Designing a nanobody against a transcriptional regulator

The target is a transcriptional regulator, or possibly one domain of it. The binding site lies mostly on helices, where a hydrophobic patch is bordered by charged and polar side chains.

Target sequence: MSVSAVDSRPEDRRPDVNRPMCPSRLVLEHVTSRWGVLVLAALLERSYRFSELRRQVGGVSEKMLAQTLQTLERDGFVHRDAKPVIPPRVDYSLTLLGREAAGQVWALARWTERSLDAVQSARETYDRRKAHEG

Starting nanobody: QVQLQESGGGLVQAGGSLRLSCAASGTDLSIWAMGWYRQAPGKQREWVAGISSGGRTDYADFVKGRFTISRDNAKNTVFLQMNSLKPEDTAVYYCNRRLSLFFGPLGPWGKGTQVTVSS

A model of the two together, with the target as the first chain:
Amino acid sequence: MSVSAVDSRPEDRRPDVNRPMCPSRLVLEHVTSRWGVLVLAALLERSYRFSELRRQVGGVSEKMLAQTLQTLERDGFVHRDAKPVIPPRVDYSLTLLGREAAGQVWALARWTERSLDAVQSARETYDRRKAHEG
Amino acid sequence: QVQLQESGGGLVQAGGSLRLSCAASGTDLSIWAMGWYRQAPGKQREWVAGISSGGRTDYADFVKGRFTISRDNAKNTVFLQMNSLKPEDTAVYYCNRRLSLFFGPLGPWGKGTQVTVSS
Repeated sequence: MSVSAVDSRPEDRRPDVNRPMCPSRLVLEHVTSRWGVLVLAALLERSYRFSELRRQVGGVSEKMLAQTLQTLERDGFVHRDAKPVIPPRVDYSLTLLGREAAGQVWALARWTERSLDAVQSARETYDRRKAHEG
Repeated sequence: QVQLQESGGGLVQAGGSLRLSCAASGTDLSIWAMGWYRQAPGKQREWVAGISSGGRTDYADFVKGRFTISRDNAKNTVFLQMNSLKPEDTAVYYCNRRLSLFFGPLGPWGKGTQVTVSS
């Protein structure tokens, strides 16, 4: 028997998939966003200063990158290291949790490549069926 | 410290061939999808060809049948074989990494290699 018990109070909320403020849904949106994906992938390799990271994440505006980094920092995926030096320097890196999130994004990318033939085959079958439904 | 170095460009007559190379340092290309892009003067950079980490290829319509993308993971290098070159292929050519063929490019961008096709 386990010596410690998990807190068995009713989970903070009813099991209700329609909750408008589901925290896991918000986090999923952040890590799968266009810019979130690319920022996580870049930081998985190494830390960057803001200007370096903007160059790495092709096509992102300064505003969008700042917003993405702030969101990921708030979620606990990105660490912002503001060094007390002159001139000021801020480095961005992944936390341990951020590396786990980036790993899931990477796994998704690999899955899309493995699955392309099956998806294309399924689309062909669907398109042939719809063409006969005239 | 990720760097991509494009090479193999030059001046060639229409109908000729060139082979571009993209060598990487600071990253292992074997786990990345890769793309070739080009930018002509006054135009936006446009996608030309892509290759997945597993070797699946895809091409823009305007180069199908003429260009072939390939990779040599042991050399950490990606290639673009360009045959039947036309004056409209004149551009600076760049390579870049991608998470997969479904994702956009991830920098950094190199200096590119100039391809000039004379008529």

Residues are numbered sequentially along each chain, with no antibody numbering scheme. All structures and binding outcomes here are computational estimates, and none has been measured.

The starting nanobody uses all three of its binding loops. CDR1 meets target Glu45 and Trp106, CDR2 sits by target Glu113, Leu116 and Asp117, and CDR3 crosses the hydrophobic patch to reach target Gln56. Each candidate is made from the best design so far, called the reference, and compared with it. All replacements are in the binder.

1. Pro105Leu, in CDR3, ranks higher than the starting design. The proline only grazes target Leu38 and Gly58, and the leucine only grazes Leu38, so direct contact does not explain the gain. Removing the proline ring may let the loop settle differently. Binder Asp28 and Leu101 gain backbone hydrogen bonds to target Glu45 and Glu113, respectively, while binder Ser53 and Ser100 lose hydrogen bonds. This candidate becomes the reference.

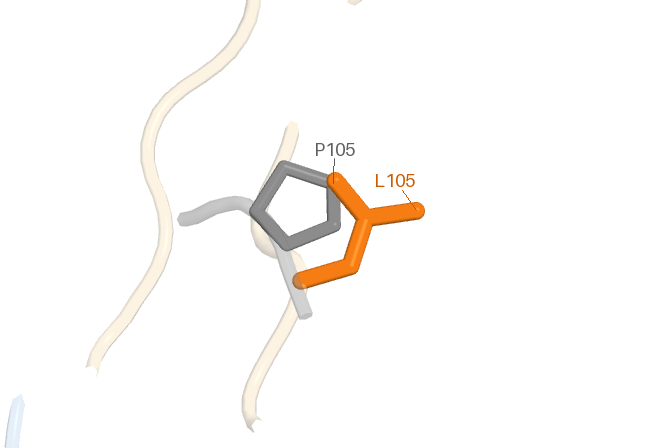
Pro105Leu is shown with the old side chain gray and the new one orange; target residues are blue in close-ups, but none is near enough to draw here. In every panel, a dashed line is a polar contact in that particular model; the text counts only contacts that most of the models share.

2. Ser100Tyr + Pro108Gln, both in CDR3, comes out far behind in the prediction. In the reference, the serine rests against target Glu113 and the proline against target Arg55. The candidate cannot be placed reliably on the target. A tyrosine ring may be too bulky for the serine's spot, but this pair alone cannot show which replacement is responsible.

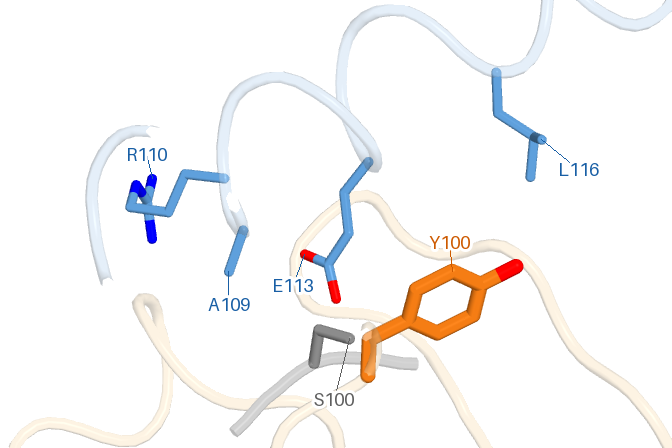
Ser100Tyr is shown with target Ala109, Arg110, Glu113 and Leu116.

3. Trp32Leu + Gly107Asp is predicted to be damaging. The CDR1 tryptophan lies against target Ala41, Glu45 and Trp106 and hydrogen-bonds to Glu45, while the CDR3 glycine pairs its backbone with that of target Gln56. The candidate docks differently, with the leucine against target Gln56 and the aspartate finding no lasting partner. Either lost attachment could account for the move.

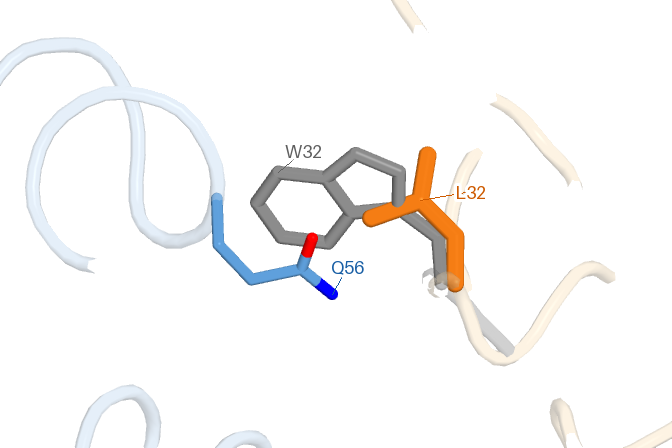
Trp32Leu appears beside target Gln56, with the old binder laid onto the new pose.

4. Trp32Met, on its own, ranks far lower, and no dependable binding arrangement emerges. Methionine is hydrophobic, but it has neither the broad ring that meets target Ala41 and Trp106 nor the ring NH that can bond to target Glu45. Hydrophobicity alone seems insufficient at this CDR1 position.

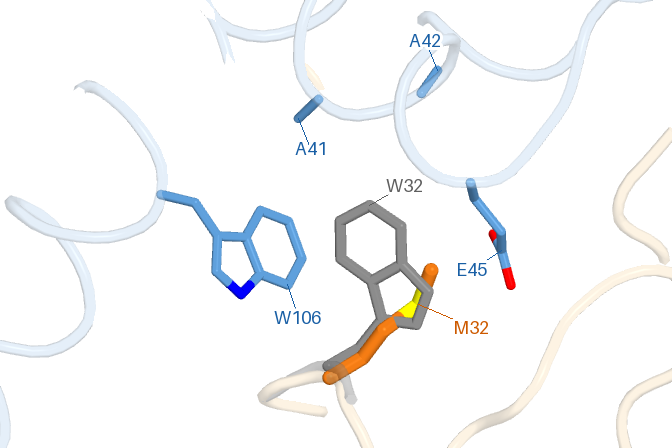
Trp32Met is laid onto the reference pose, near target Ala41, Ala42, Glu45 and Trp106.

5. Arg56Val, in CDR2, is predicted to be tolerated, ranking about level with the reference. The arginine leans on target Leu116 and forms a salt bridge with target Asp117, whereas valine only brushes target Glu113 and Leu116. The salt bridge may contribute little, as is common for exposed charge pairs, or a new hydrogen bond from binder Gln1 to target Arg55 may offset its loss. The reference keeps its arginine.

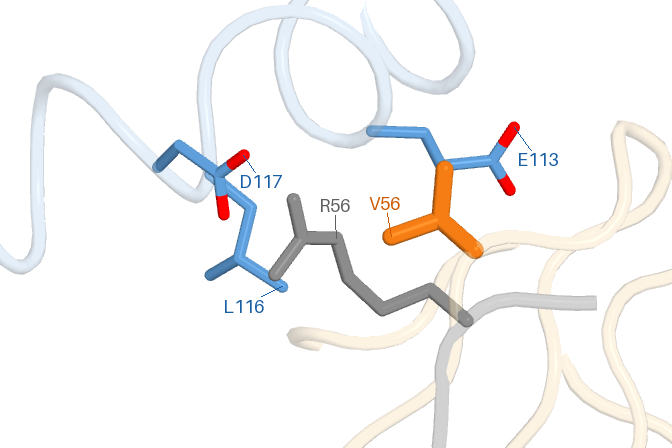
Arg56Val is shown with target Glu113, Leu116 and Asp117.

6. Leu99Ile + Leu106Asp, both in CDR3, falls far behind in the prediction. Binder Leu99 normally sits against target Trp106 and Ala109, with a backbone hydrogen bond to target Arg110, and binder Leu106 lightly touches target Leu38 and Gln56. The candidate has no convincing placement. Isoleucine's branch near the backbone may fit poorly, and aspartate brings a charge close to nonpolar surface, but the two effects are not separated here.

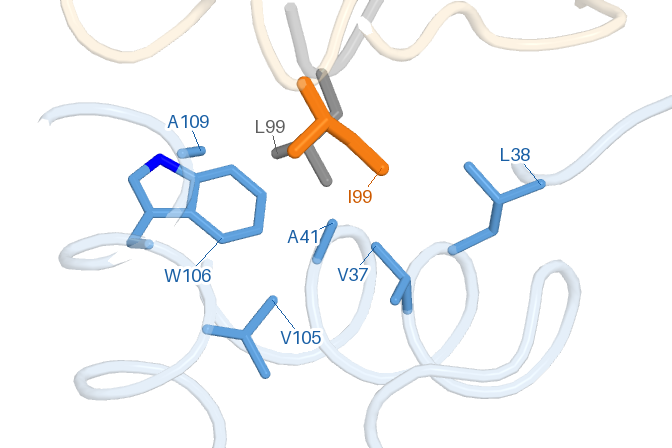
Leu99Ile is shown among target Val37, Leu38, Ala41, Val105, Trp106 and Ala109.

7. With Gly104Val, in CDR3, the candidate ranks lower. Glycine skims target Leu38, and valine makes only glancing contact with target Arg34 and Leu38. Binder Ile31 even gains a backbone hydrogen bond to target Arg110, so the contacts do not explain the decline. The loop may need glycine's freedom to bend.

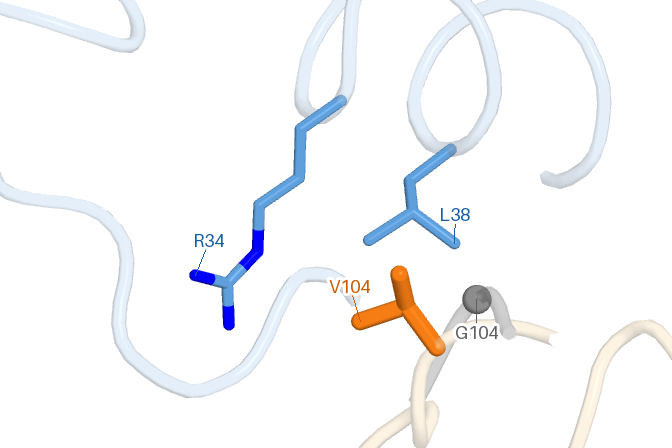
Gly104Val appears next to target Arg34 and Leu38.

8. Phe103Val + Pro108Ser, both in CDR3, comes out behind. The phenylalanine reaches target Ala109, while the shorter valine holds no consistent contact. At position 108, packing against target Arg55 gives way to a hydrogen bond between the two backbones. Losing the ring is a plausible cost, although this candidate does not isolate it.

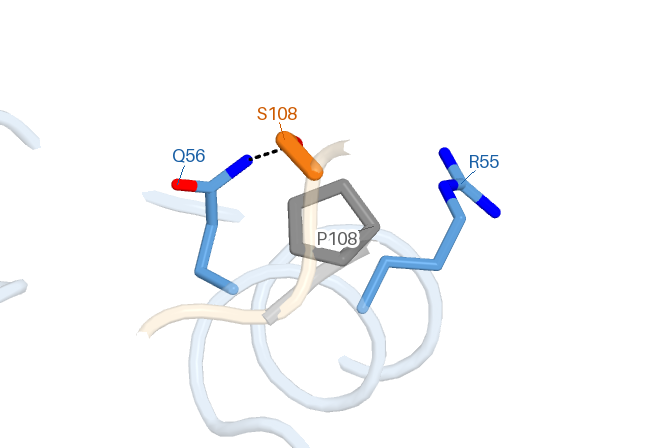
Pro108Ser is shown with target Arg55 and Gln56.

9. Ser53Pro + Phe102Pro is predicted to be severely damaging. In the reference, the CDR2 serine makes faint contact with target Arg110 and Glu113, and the CDR3 phenylalanine covers target Glu113 and Leu116. How the candidate would sit on the target is unresolved. Proline restricts the backbone and removes its NH, so either loop could be distorted, in addition to the loss of the aromatic ring.

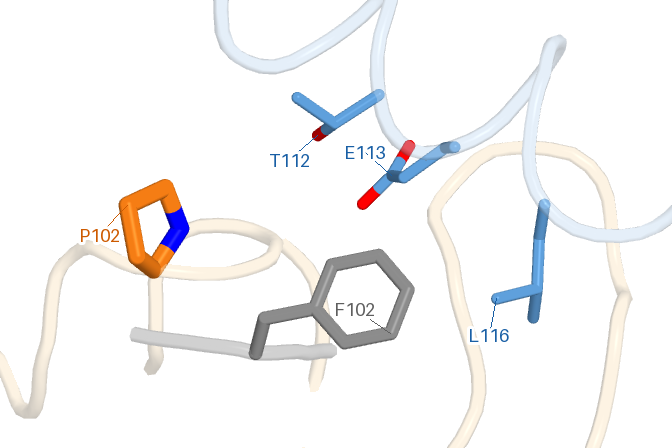
Phe102Pro is laid onto the reference pose, beside target Thr112, Glu113 and Leu116.

10. Asp28Ile + Pro108Ser leaves the ranking essentially unchanged. In CDR1, isoleucine keeps the aspartate's backbone hydrogen bond to target Glu45, which needs no acidic side chain on the binder. The serine trades proline's packing for a bond to the backbone of target Arg55, and binder Ser53 gains one to target Arg110. Since candidate 8 shares Pro108Ser, Phe103Val looks the likelier cause of that decline. Neither of the present replacements is carried forward.

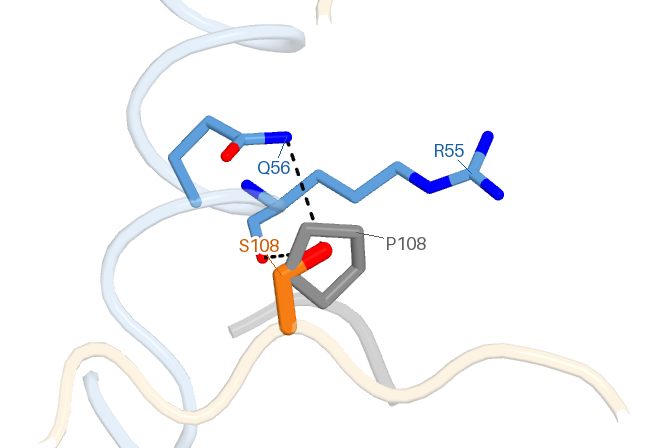
Pro108Ser appears alongside target Arg55 and Gln56.

11. Ser100Thr + Pro108Gln comes out far ahead in the prediction. Threonine keeps the serine's contact with target Glu113 and, with an extra methyl group, also reaches target Ala109. Glutamine lies against target Arg55 as proline does, but adds hydrogen bonding to it, including a link between backbones. Elsewhere, binder Leu99 meets target Leu38, and binder Leu105 both touches target Gly58 and pairs with its backbone. This candidate differs from candidate 2 only at position 100, so threonine is strongly preferred to tyrosine, probably for its size. The gain over the reference belongs to the pair, and both join Pro105Leu in the new reference.

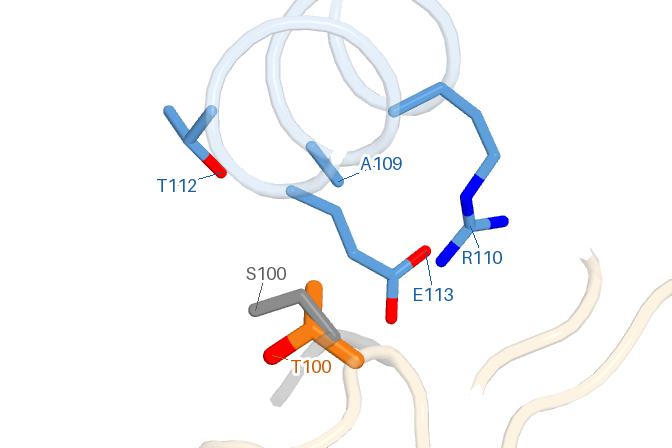
Ser100Thr is shown with target Ala109, Arg110, Thr112 and Glu113.

12. Arg97His, at the start of CDR3, ranks far lower. The arginine links two parts of the site, through a salt bridge to target Glu45 and a hydrogen bond to target Gln56. With histidine, the prediction settles on no trustworthy complex. Being shorter and mostly uncharged, histidine probably cannot make the same link.

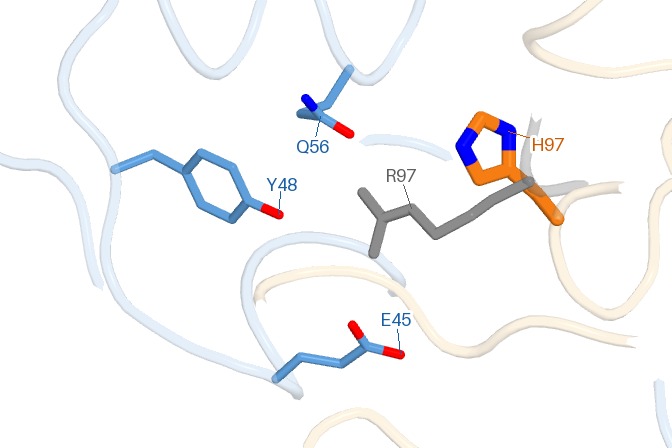
Arg97His is shown near target Glu45, Tyr48 and Gln56.

13. Leu106Asn, in CDR3, is predicted to be highly damaging. In the current reference, this leucine nestles against target Leu38 and Val57, whereas the candidate has no reliable placement. Asparagine is similar in size but polar, so the position appears to need a hydrophobic side chain. That also fits the result with aspartate in candidate 6.

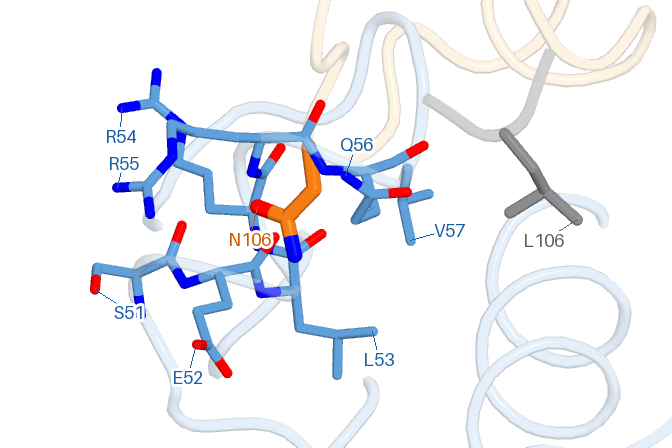
Leu106Asn is laid onto the reference pose, with the target stretch from Ser51 to Val57.

14. Gly26Gln, in CDR1, puts the candidate behind the reference. Both residues make only marginal contact with target Arg46, so the local contacts offer no explanation. Binder Leu105 does lose its packing against target Gly58, which may reflect a small shift in how the nanobody sits.

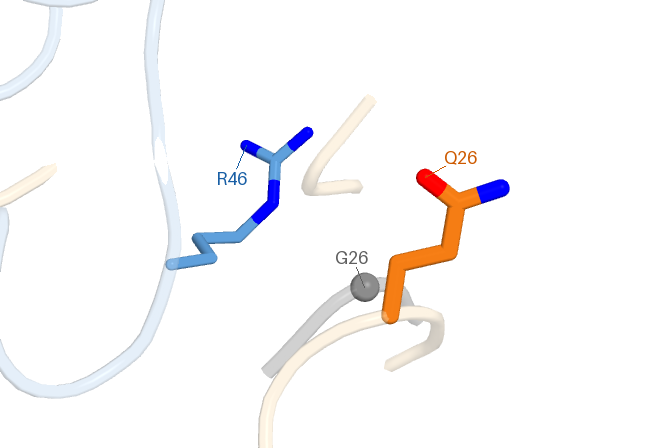
Gly26Gln appears beside target Arg46.

15. Trp32Tyr ranks far lower. Tyrosine preserves the hydrogen bond to target Glu45 and the contact with target Trp106, but no longer presses against target Ala41 or Glu45. Binder Asp28 and Ile31 also lose their hold on target Glu45, and binder Val2 leaves target Gln56. Together with the leucine and methionine results, this suggests that the full tryptophan ring helps seat CDR1.

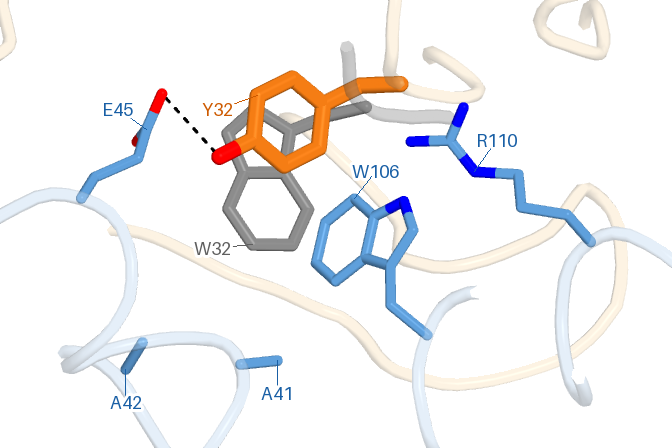
Trp32Tyr is shown among target Ala41, Ala42, Glu45, Trp106 and Arg110.

16. Asp28Gly + Phe102Leu comes out far behind in the prediction. The aspartate's backbone bond to target Glu45 and the phenylalanine's packing against target Leu116 both disappear, and neither new residue keeps a stable contact. Binder Thr27 and Ile31 also let go of target Glu45, and gains elsewhere, such as binder Phe103 meeting target Val37, do not compensate. Glycine may loosen CDR1 and leucine may lack the ring's reach, but their shares are unknown.

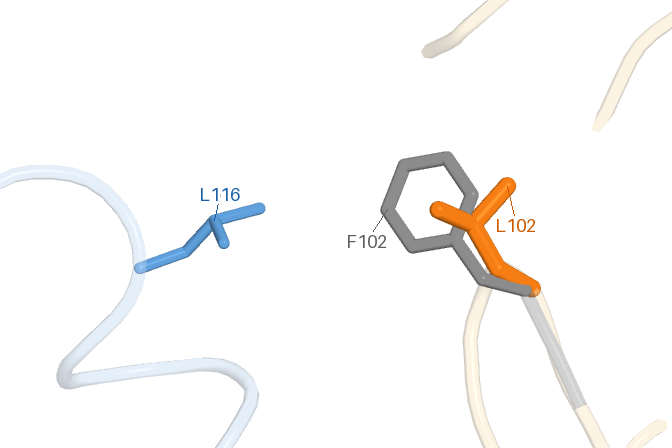
Phe102Leu is shown with target Leu116.

The best design overall is candidate 11, which carries Ser100Thr + Pro105Leu + Pro108Gln. It ranks far higher than the starting nanobody, and its interface is predicted with moderate confidence.

Final sequence: QVQLQESGGGLVQAGGSLRLSCAASGTDLSIWAMGWYRQAPGKQREWVAGISSGGRTDYADFVKGRFTISRDNAKNTVFLQMNSLKPEDTAVYYCNRRLTLFFGLLGQWGKGTQVTVSS

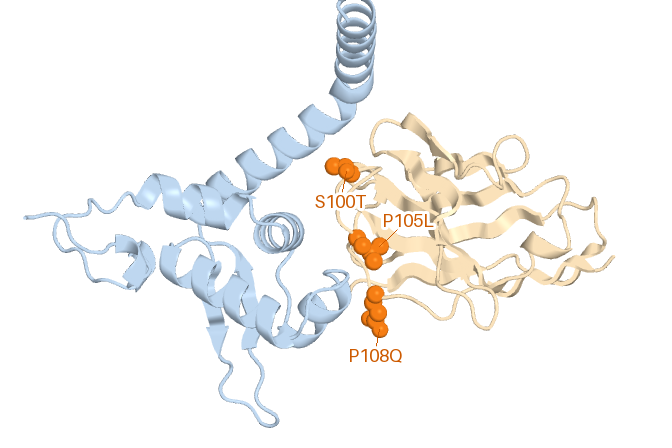
The whole final complex is shown with the target pale blue, the binder pale orange and the side chains that differ from the start as orange spheres.

Against this target, the predictions favor a binder that holds target Glu45 from both CDR1 and CDR3. That calls for tryptophan at binder position 32, combining a broad ring with a hydrogen bond donor, and a long, positively charged arginine at 97. Hydrophobic side chains cover the patch around target Leu38, Val57, Trp106 and Ala109, with leucines at binder positions 99 and 106 and the clearer evidence for 106. The favored CDR3 also has leucine in place of proline at 105, and a compact threonine at 100 together with a glutamine at 108 that hydrogen-bonds to target Arg55.

The predictions argue against smaller side chains at binder position 32, histidine at 97, a bulky ring at 100, and polar or charged residues at 106. They favor keeping the glycines at 26 and 104 and, on the weaker evidence of paired replacements, the phenylalanines at 102 and 103. There appears to be more freedom at binder position 56, and at 28 provided its backbone still bonds to target Glu45.